# A nanobody against an HPt domain

The surface this nanobody covers is mostly helical, with acidic side chains set among hydrophobic ones and some loop at the edges. It belongs to our target, an HPt domain-containing protein from the Bacteroidota/Chlorobiota group. All the complexes we discuss are computer models, and every binding outcome is a prediction drawn from them, not a measurement.

Target sequence: MKIPDDPFVQELLPEFIDTWMDDLQNNMPKYLESKNSTELYRLAHTLKGSCLQFGLDEIAAKGIELMEYAKNEEWSKANEIANSLLGLFKNAKDFLIEKGLYEIE

Starting nanobody: EVQLQASGGGLVQAGGSLRLSCAASGRPVSDYTMAWFRQAPGKEREFVTAITRLYGRTSYTDSVKGRFTISRDNAKNTVYLEMNSLKPEDTAVYYCATIRYPGYGGLYDPDYYEYWGQGTQVTVSS

Backbone model:
């Protein structure tokens, strides 16, 4: 994970992580349950782009896979990817906690 | 896809007050970090203020701290910019903009914002 040098950007890292974890728990399951391929593809595309910025390459790679599964309506594979994502963000959160860069005011 | 409509600009004397509104449609404002940018003639768009999506943290550029207040009303699907003690230097077109996730550019880089409202003109006379 690439930590930005700007302290104001560093202060936003908890918001970045927690917003994604919230969407993975509350929005992505809705798209999977309703088989909403358009919204799932859009969310996966954003996951890839936003995570690449911070060097979260494994998550970004899963975003690419999820885009393909959403486009092709491969729902079993899409669910498998979705189930792995929360754990990966939890790892990123733990890294930031260890660095003292995860503070919620 | 969210659509944004900024309003509330006008002509005001130095020391006066205005309230800008950014009304959203298509999606809730609670899905976004919301920001105000401004652009004076011959200058680049510059960050004014933002309110973050999840934790509601506010950030202000130094020149407006203590004078401007951003707020969000989820029931009206609208973000406000309360502007007090206006100065001629505040004269600009004001734009509201959204992102879902703060990026590597933080809150300040307009290139990271996804959706933009039309601007509303604020003119502060001396």

We number residues sequentially along each chain, without an antibody numbering scheme. At the start, the binder's CDR2 gathers around target E15, while CDR3 spreads from target D23 across to Q53. We compare each mutant with the reference, meaning the best design so far.

## T52K

We begin in CDR2 with T52K, and predicted affinity falls. The threonine hydrogen-bonds to target E15 and packs against it. Lysine forms a salt bridge with that glutamate, but the backbone hydrogen bonds from binder R53, L54 and Y55 to E15 disappear. The longer side chain probably disturbs the way the loop cradles the carboxylate. We keep threonine.

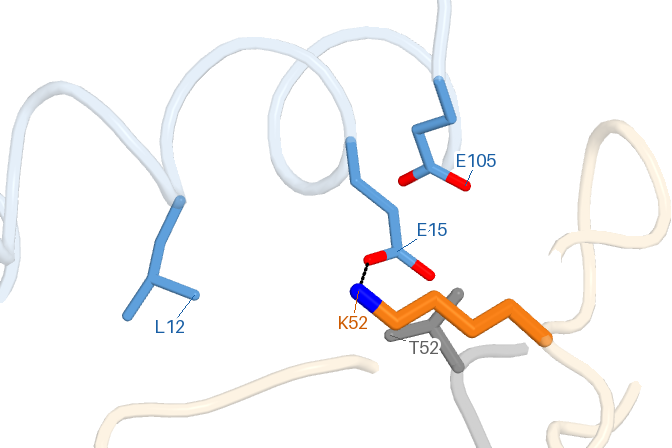
T52K beside target L12, E15 and E105, with the old side chain in gray, the new one in orange and target residues in blue. Only one of the repeated predictions is pictured each time, with dashes for its possible hydrogen bonds; the text counts only contacts that most of the models share.

## R53Q

Next door, R53Q ranks worse than the reference. Arginine lies against target T19 and makes a salt bridge with D23. Glutamine, shorter and neutral, retains only the backbone hydrogen bond to E15. Reach and positive charge both seem useful on this acidic helix, and arginine stays.

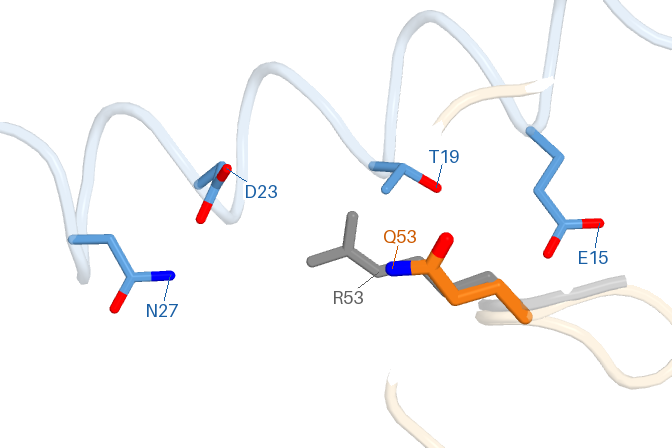
R53Q with target E15, T19, D23 and N27.

## Y115F

At the end of CDR3, Y115F leaves computed binding about where it was. Tyrosine only grazes target R42, and phenylalanine has no lasting contact. The hydroxyl apparently contributes little at this edge, and the reference is unchanged.

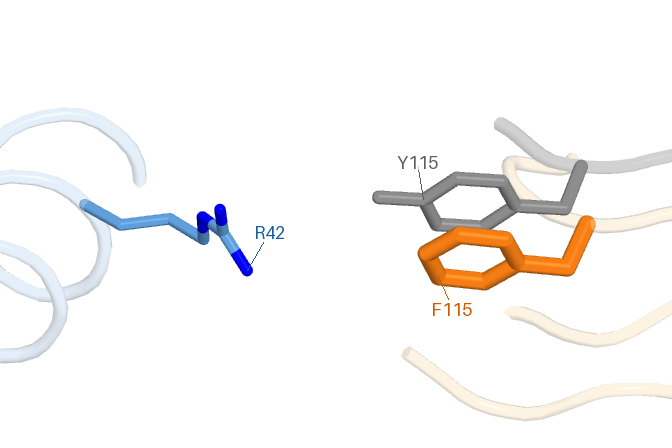
Y115F near target R42.

## G106I

With G106I in CDR3, the modelled interaction gets weaker. Glycine just brushes target V9 and L12, whereas isoleucine settles against S50 and Q53. Meanwhile, binder Y104 loses its backbone hydrogen bond to Q53, and Y101 and P102 lose packing on target F16 and L12, respectively. A branched side chain may force the loop out of a shape that glycine allows, so we leave it behind.

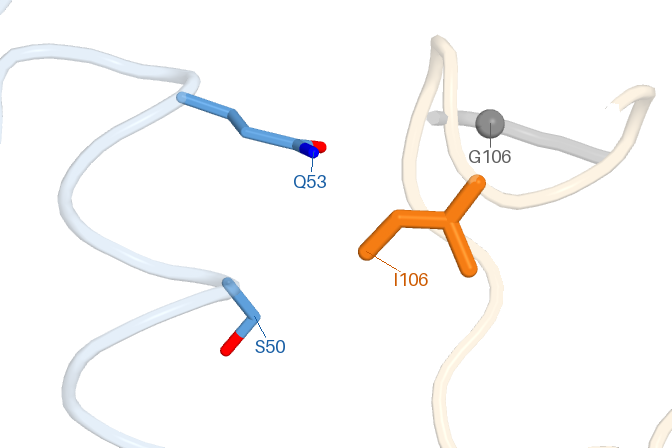
G106I with target S50 and Q53, the old binder laid onto the new pose.

## Y55W

Back in CDR2, Y55W is predicted to destabilize the complex greatly. Tyrosine packs against target P14, E15, D18 and I104, and hydrogen-bonds to D18. Tryptophan holds on to P14 and E15 and reaches E105, but leaves D18 and I104. Binder R53 also loses its backbone bond to E15. The larger ring may fit this site poorly, and we retain tyrosine.

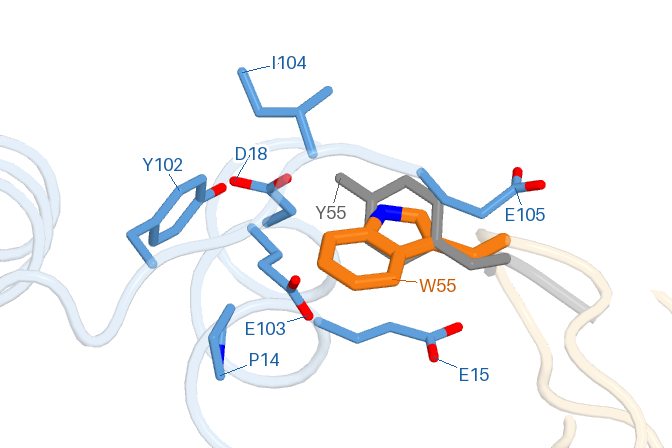
Y55W among target P14, E15, D18, I104 and E105.

## Y104N

The CDR3 mutation Y104N ranks about level with the reference. Tyrosine touches target P4, Q53 and F54, and its backbone hydrogen-bonds to Q53. Asparagine gives up P4 but preserves the rest and adds a hydrogen bond to the backbone of Q53. A polar contact plausibly makes up for the lost packing. With nothing gained overall, tyrosine remains.

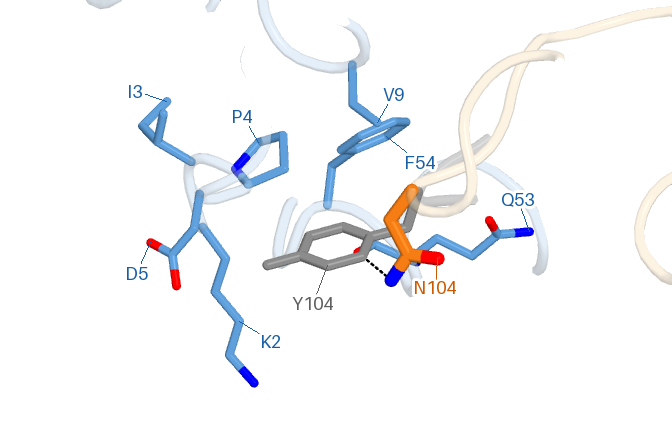
Y104N with target P4, Q53 and F54.

## Y101W

Predicted affinity drops steeply with Y101W, also in CDR3. This tyrosine nestles among target F16, T19, W20, D23 and T46, with a hydrogen bond to D23. Tryptophan shifts to lie on F16, T46 and S50, abandoning the other contacts and the hydrogen bond. It looks as though the bulkier ring cannot take tyrosine's seat, and we discard it.

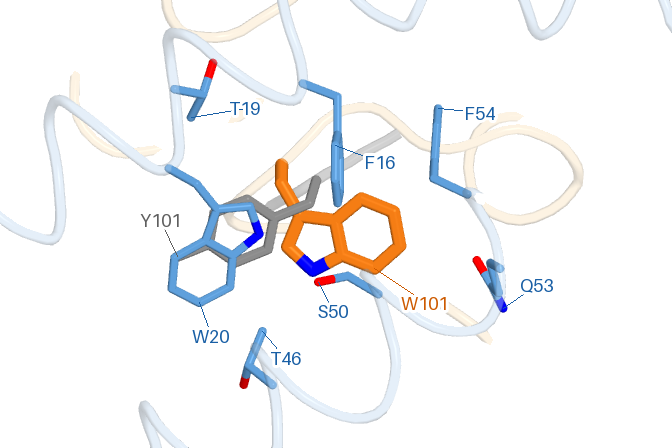
Y101W among target F16, T19, W20, T46 and S50.

## P102L

One position along, P102L makes computed binding go up. Proline packs on target L12 and E15. Leucine keeps L12 but not E15, and binder Y101 loses touch with target F16. These contacts alone do not explain the gain. Leucine may suit the hydrophobic surface at L12 better, or removing proline may relax the backbone. This mutant becomes the reference.

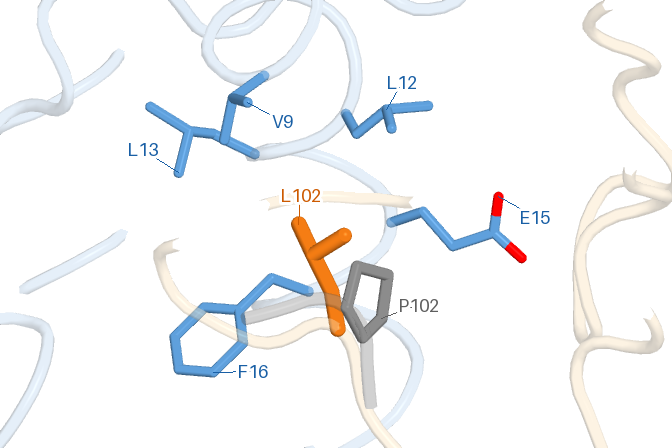
P102L near target V9, L12, L13, E15 and F16.

## Y101V

On that background, Y101V ranks far worse. Valine touches target F16 and W20, but gives up tyrosine's packing on T19, D23 and T46 and cannot hydrogen-bond to D23. Binder L102 also comes away from target L12. Valine is probably too short to span the site, and we do not keep it.

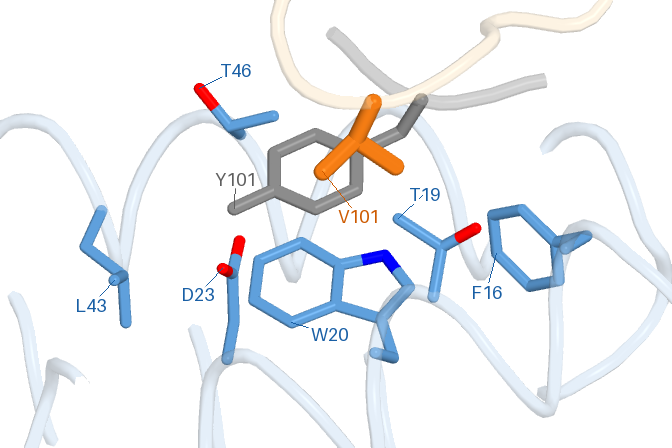
Y101V with target F16, T19, W20, D23 and T46.

## Y101I

With Y101I, the modelled interaction becomes much weaker. Isoleucine packs on the same target residues as tyrosine, T19, W20, D23 and T46, yet has no hydrogen bond to D23. Binder Y104 and L107 lose some packing too. Touching the same neighbours appears insufficient without the ring and its hydroxyl, so the reference stands.

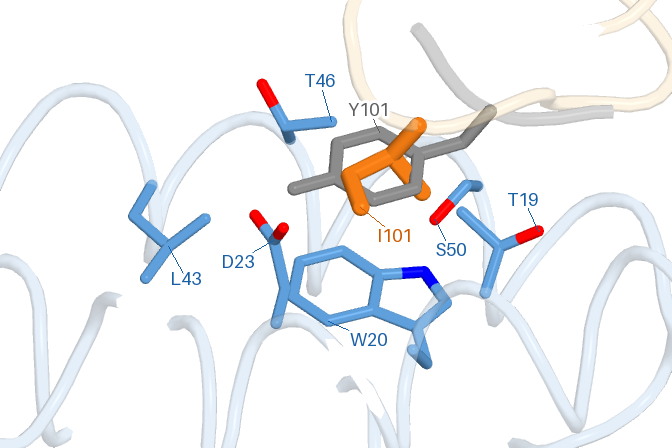
Y101I surrounded by target T19, W20, D23 and T46.

## T52R

Returning to CDR2, T52R sends computed binding sharply down. Threonine hydrogen-bonds to target E15, but arginine cannot be placed reliably in the model, so we have no new contacts to interpret. Crowding around E15 is a possible cause. We reject the mutation.

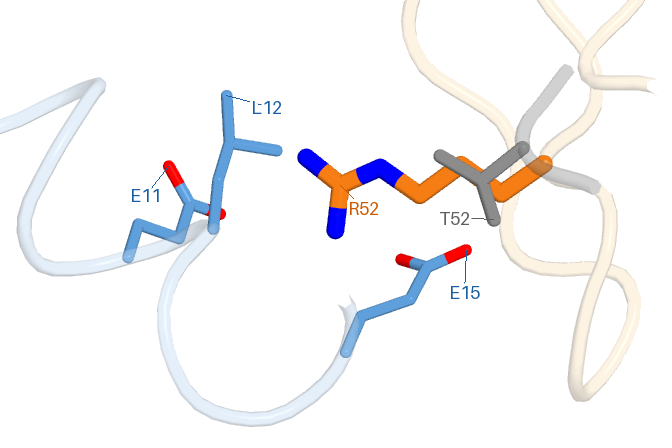
T52R near target E11, L12 and E15.

## T52K with L102 present

T52K, now on the reference carrying L102, ranks far worse. This time the lysine's position is too uncertain to say what replaces threonine's contacts with target E15. Taken together, the mutants here suggest that a compact fit matters more than an opposite charge. T52 stays.

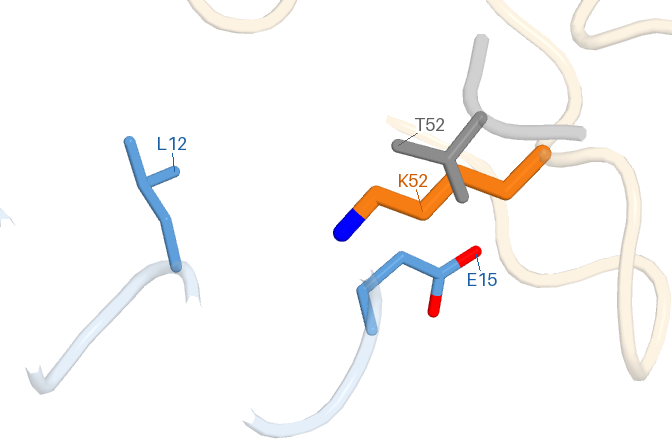
T52K beside target L12 and E15.

## Y101L

Y101L is predicted to destabilize the complex substantially. Leucine retains packing on target T19 and W20 but loses T46 and D23, including the hydrogen bond. Binder R100 forms a salt bridge with D23, and R53 forms one with target D22. These new charge pairs do not seem to replace what tyrosine supplies, and we keep the reference.

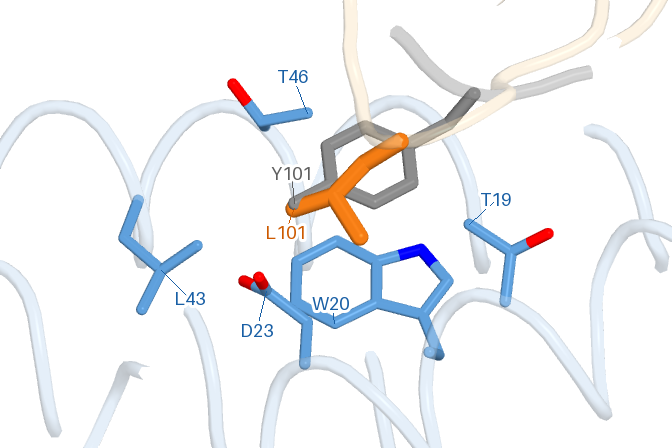
Y101L with target T19, W20, D23 and T46.

## Y108E

Further along CDR3, Y108E raises predicted affinity. Tyrosine rests against target F8, while glutamate makes no persistent contact with the target. Binder Y55 also loses its packing on target I104. The contacts offer no explanation, though an indirect effect on the loop is conceivable. We carry E108 forward with L102 as the new reference.

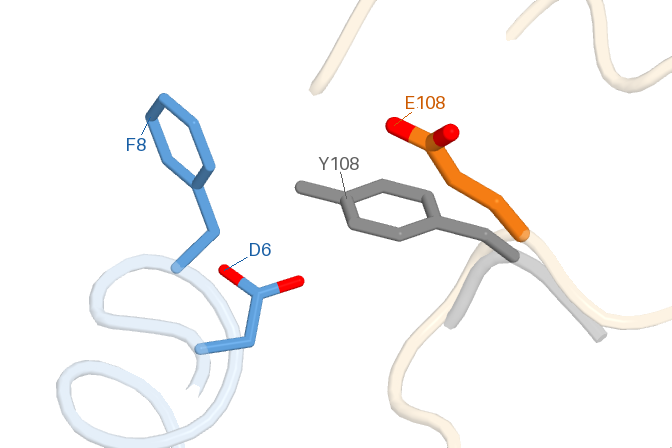
Y108E near target D6 and F8.

## Y101I with L102 and E108 present

Against this reference, Y101I lowers computed binding by a wide margin. Isoleucine covers target F16, T19, W20 and T46, but tyrosine's contacts with D23 are gone, as is the salt bridge between binder R27 and target E39. A purely hydrophobic side chain again seems ill suited to a partly polar site. We set it aside.

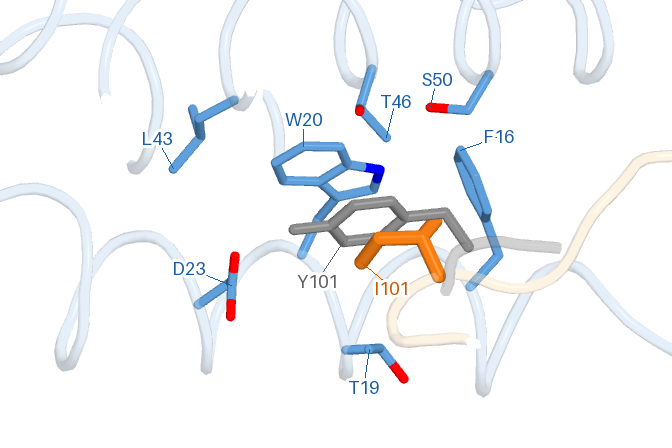
Y101I among target F16, T19, W20, D23 and T46.

## Y101W with L102 and E108 present

The modelled interaction is far weaker with Y101W. Here tryptophan keeps all of tyrosine's packing partners and adds target L43, but makes no hydrogen bond to D23. Binder E1 also comes close to the like-charged target E39. Every replacement at position 101 lacks the bond to D23, which suggests it matters, although ring shape may contribute too. Tyrosine stays.

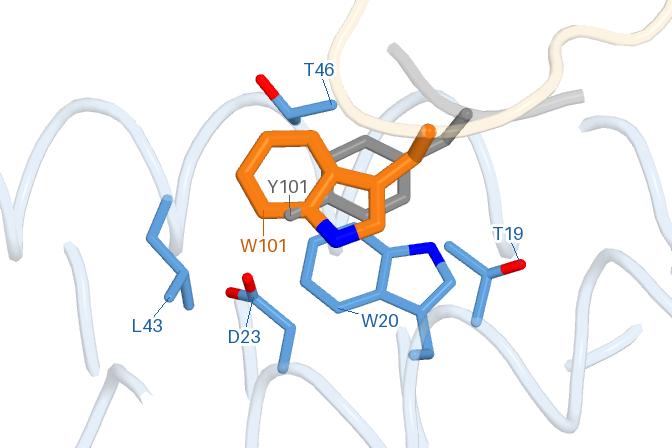
Y101W with target T19, W20, D23, L43 and T46.

## Y55W with L102 and E108 present

For Y55W on this background, predicted affinity falls a long way. Tryptophan preserves tyrosine's contacts with target E15 and D18, hydrogen bonds included, and adds P14. So a missing bond to D18 cannot explain both tryptophan results. Elsewhere, binder R27 parts from target E39, and binder L107 from target L12. The extra bulk may shift the binder's seating, but the local contacts leave the cause open. We keep tyrosine.

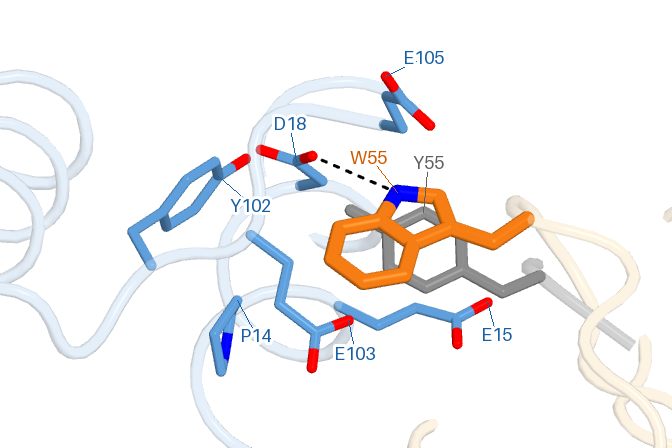
Y55W beside target P14, E15 and D18.

## T33I

In CDR1, T33I is predicted to stabilize the complex. Threonine has no regular target contact, and isoleucine only skims target E15. Binder Y55 regains its packing on target I104, while L54 and L102 lose theirs on E15. Isoleucine might support the neighbouring loops, though so light a contact does not establish why it helps. We adopt it.

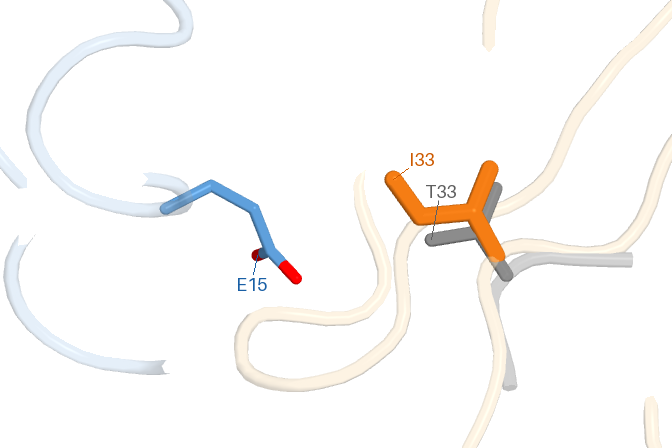
T33I near target E15.

## The resulting design

The best design combines T33I, P102L and Y108E. It ranks far better than the start, and its interface is predicted with confidence.

Final sequence: EVQLQASGGGLVQAGGSLRLSCAASGRPVSDYIMAWFRQAPGKEREFVTAITRLYGRTSYTDSVKGRFTISRDNAKNTVYLEMNSLKPEDTAVYYCATIRYLGYGGLEDPDYYEYWGQGTQVTVSS

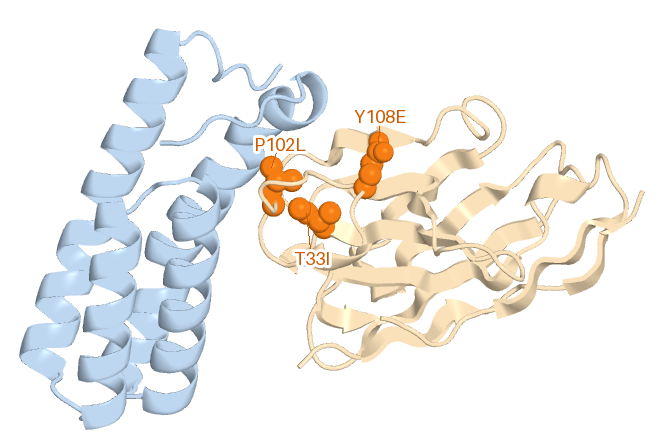
The whole final complex, with the target in pale blue, the binder in pale orange and the side chains that differ from the start as orange spheres.

## What this target wants

The predictions favor a binder that meets the acidic helix with well-fitted hydrogen bonds. Target E15 is held by a small polar side chain at binder position 52 and by the backbone of residues 53 to 55. Arginine at 53 reaches target D23, and tyrosine at 55 both packs on and bonds to D18. Position 101 strongly prefers tyrosine, which lies against target T19, W20 and T46 while bonding to D23.

Beside these anchors, the models favor leucine at binder position 102, which in the final complex packs on target L12 and F16. Isoleucine at 33 and glutamate at 108 are also preferred, for less clear reasons. There is some freedom at 104, which accepts asparagine with its backbone bond to target Q53 intact, and at 115, which accepts phenylalanine.

The predictions argue against long basic side chains at 52, glutamine at 53, tryptophan at 55 or 101, aliphatic replacements at 101, and isoleucine in place of G106. On this surface, they favor preserving the fit around E15 and D23 over simply adding positive charge or bulk.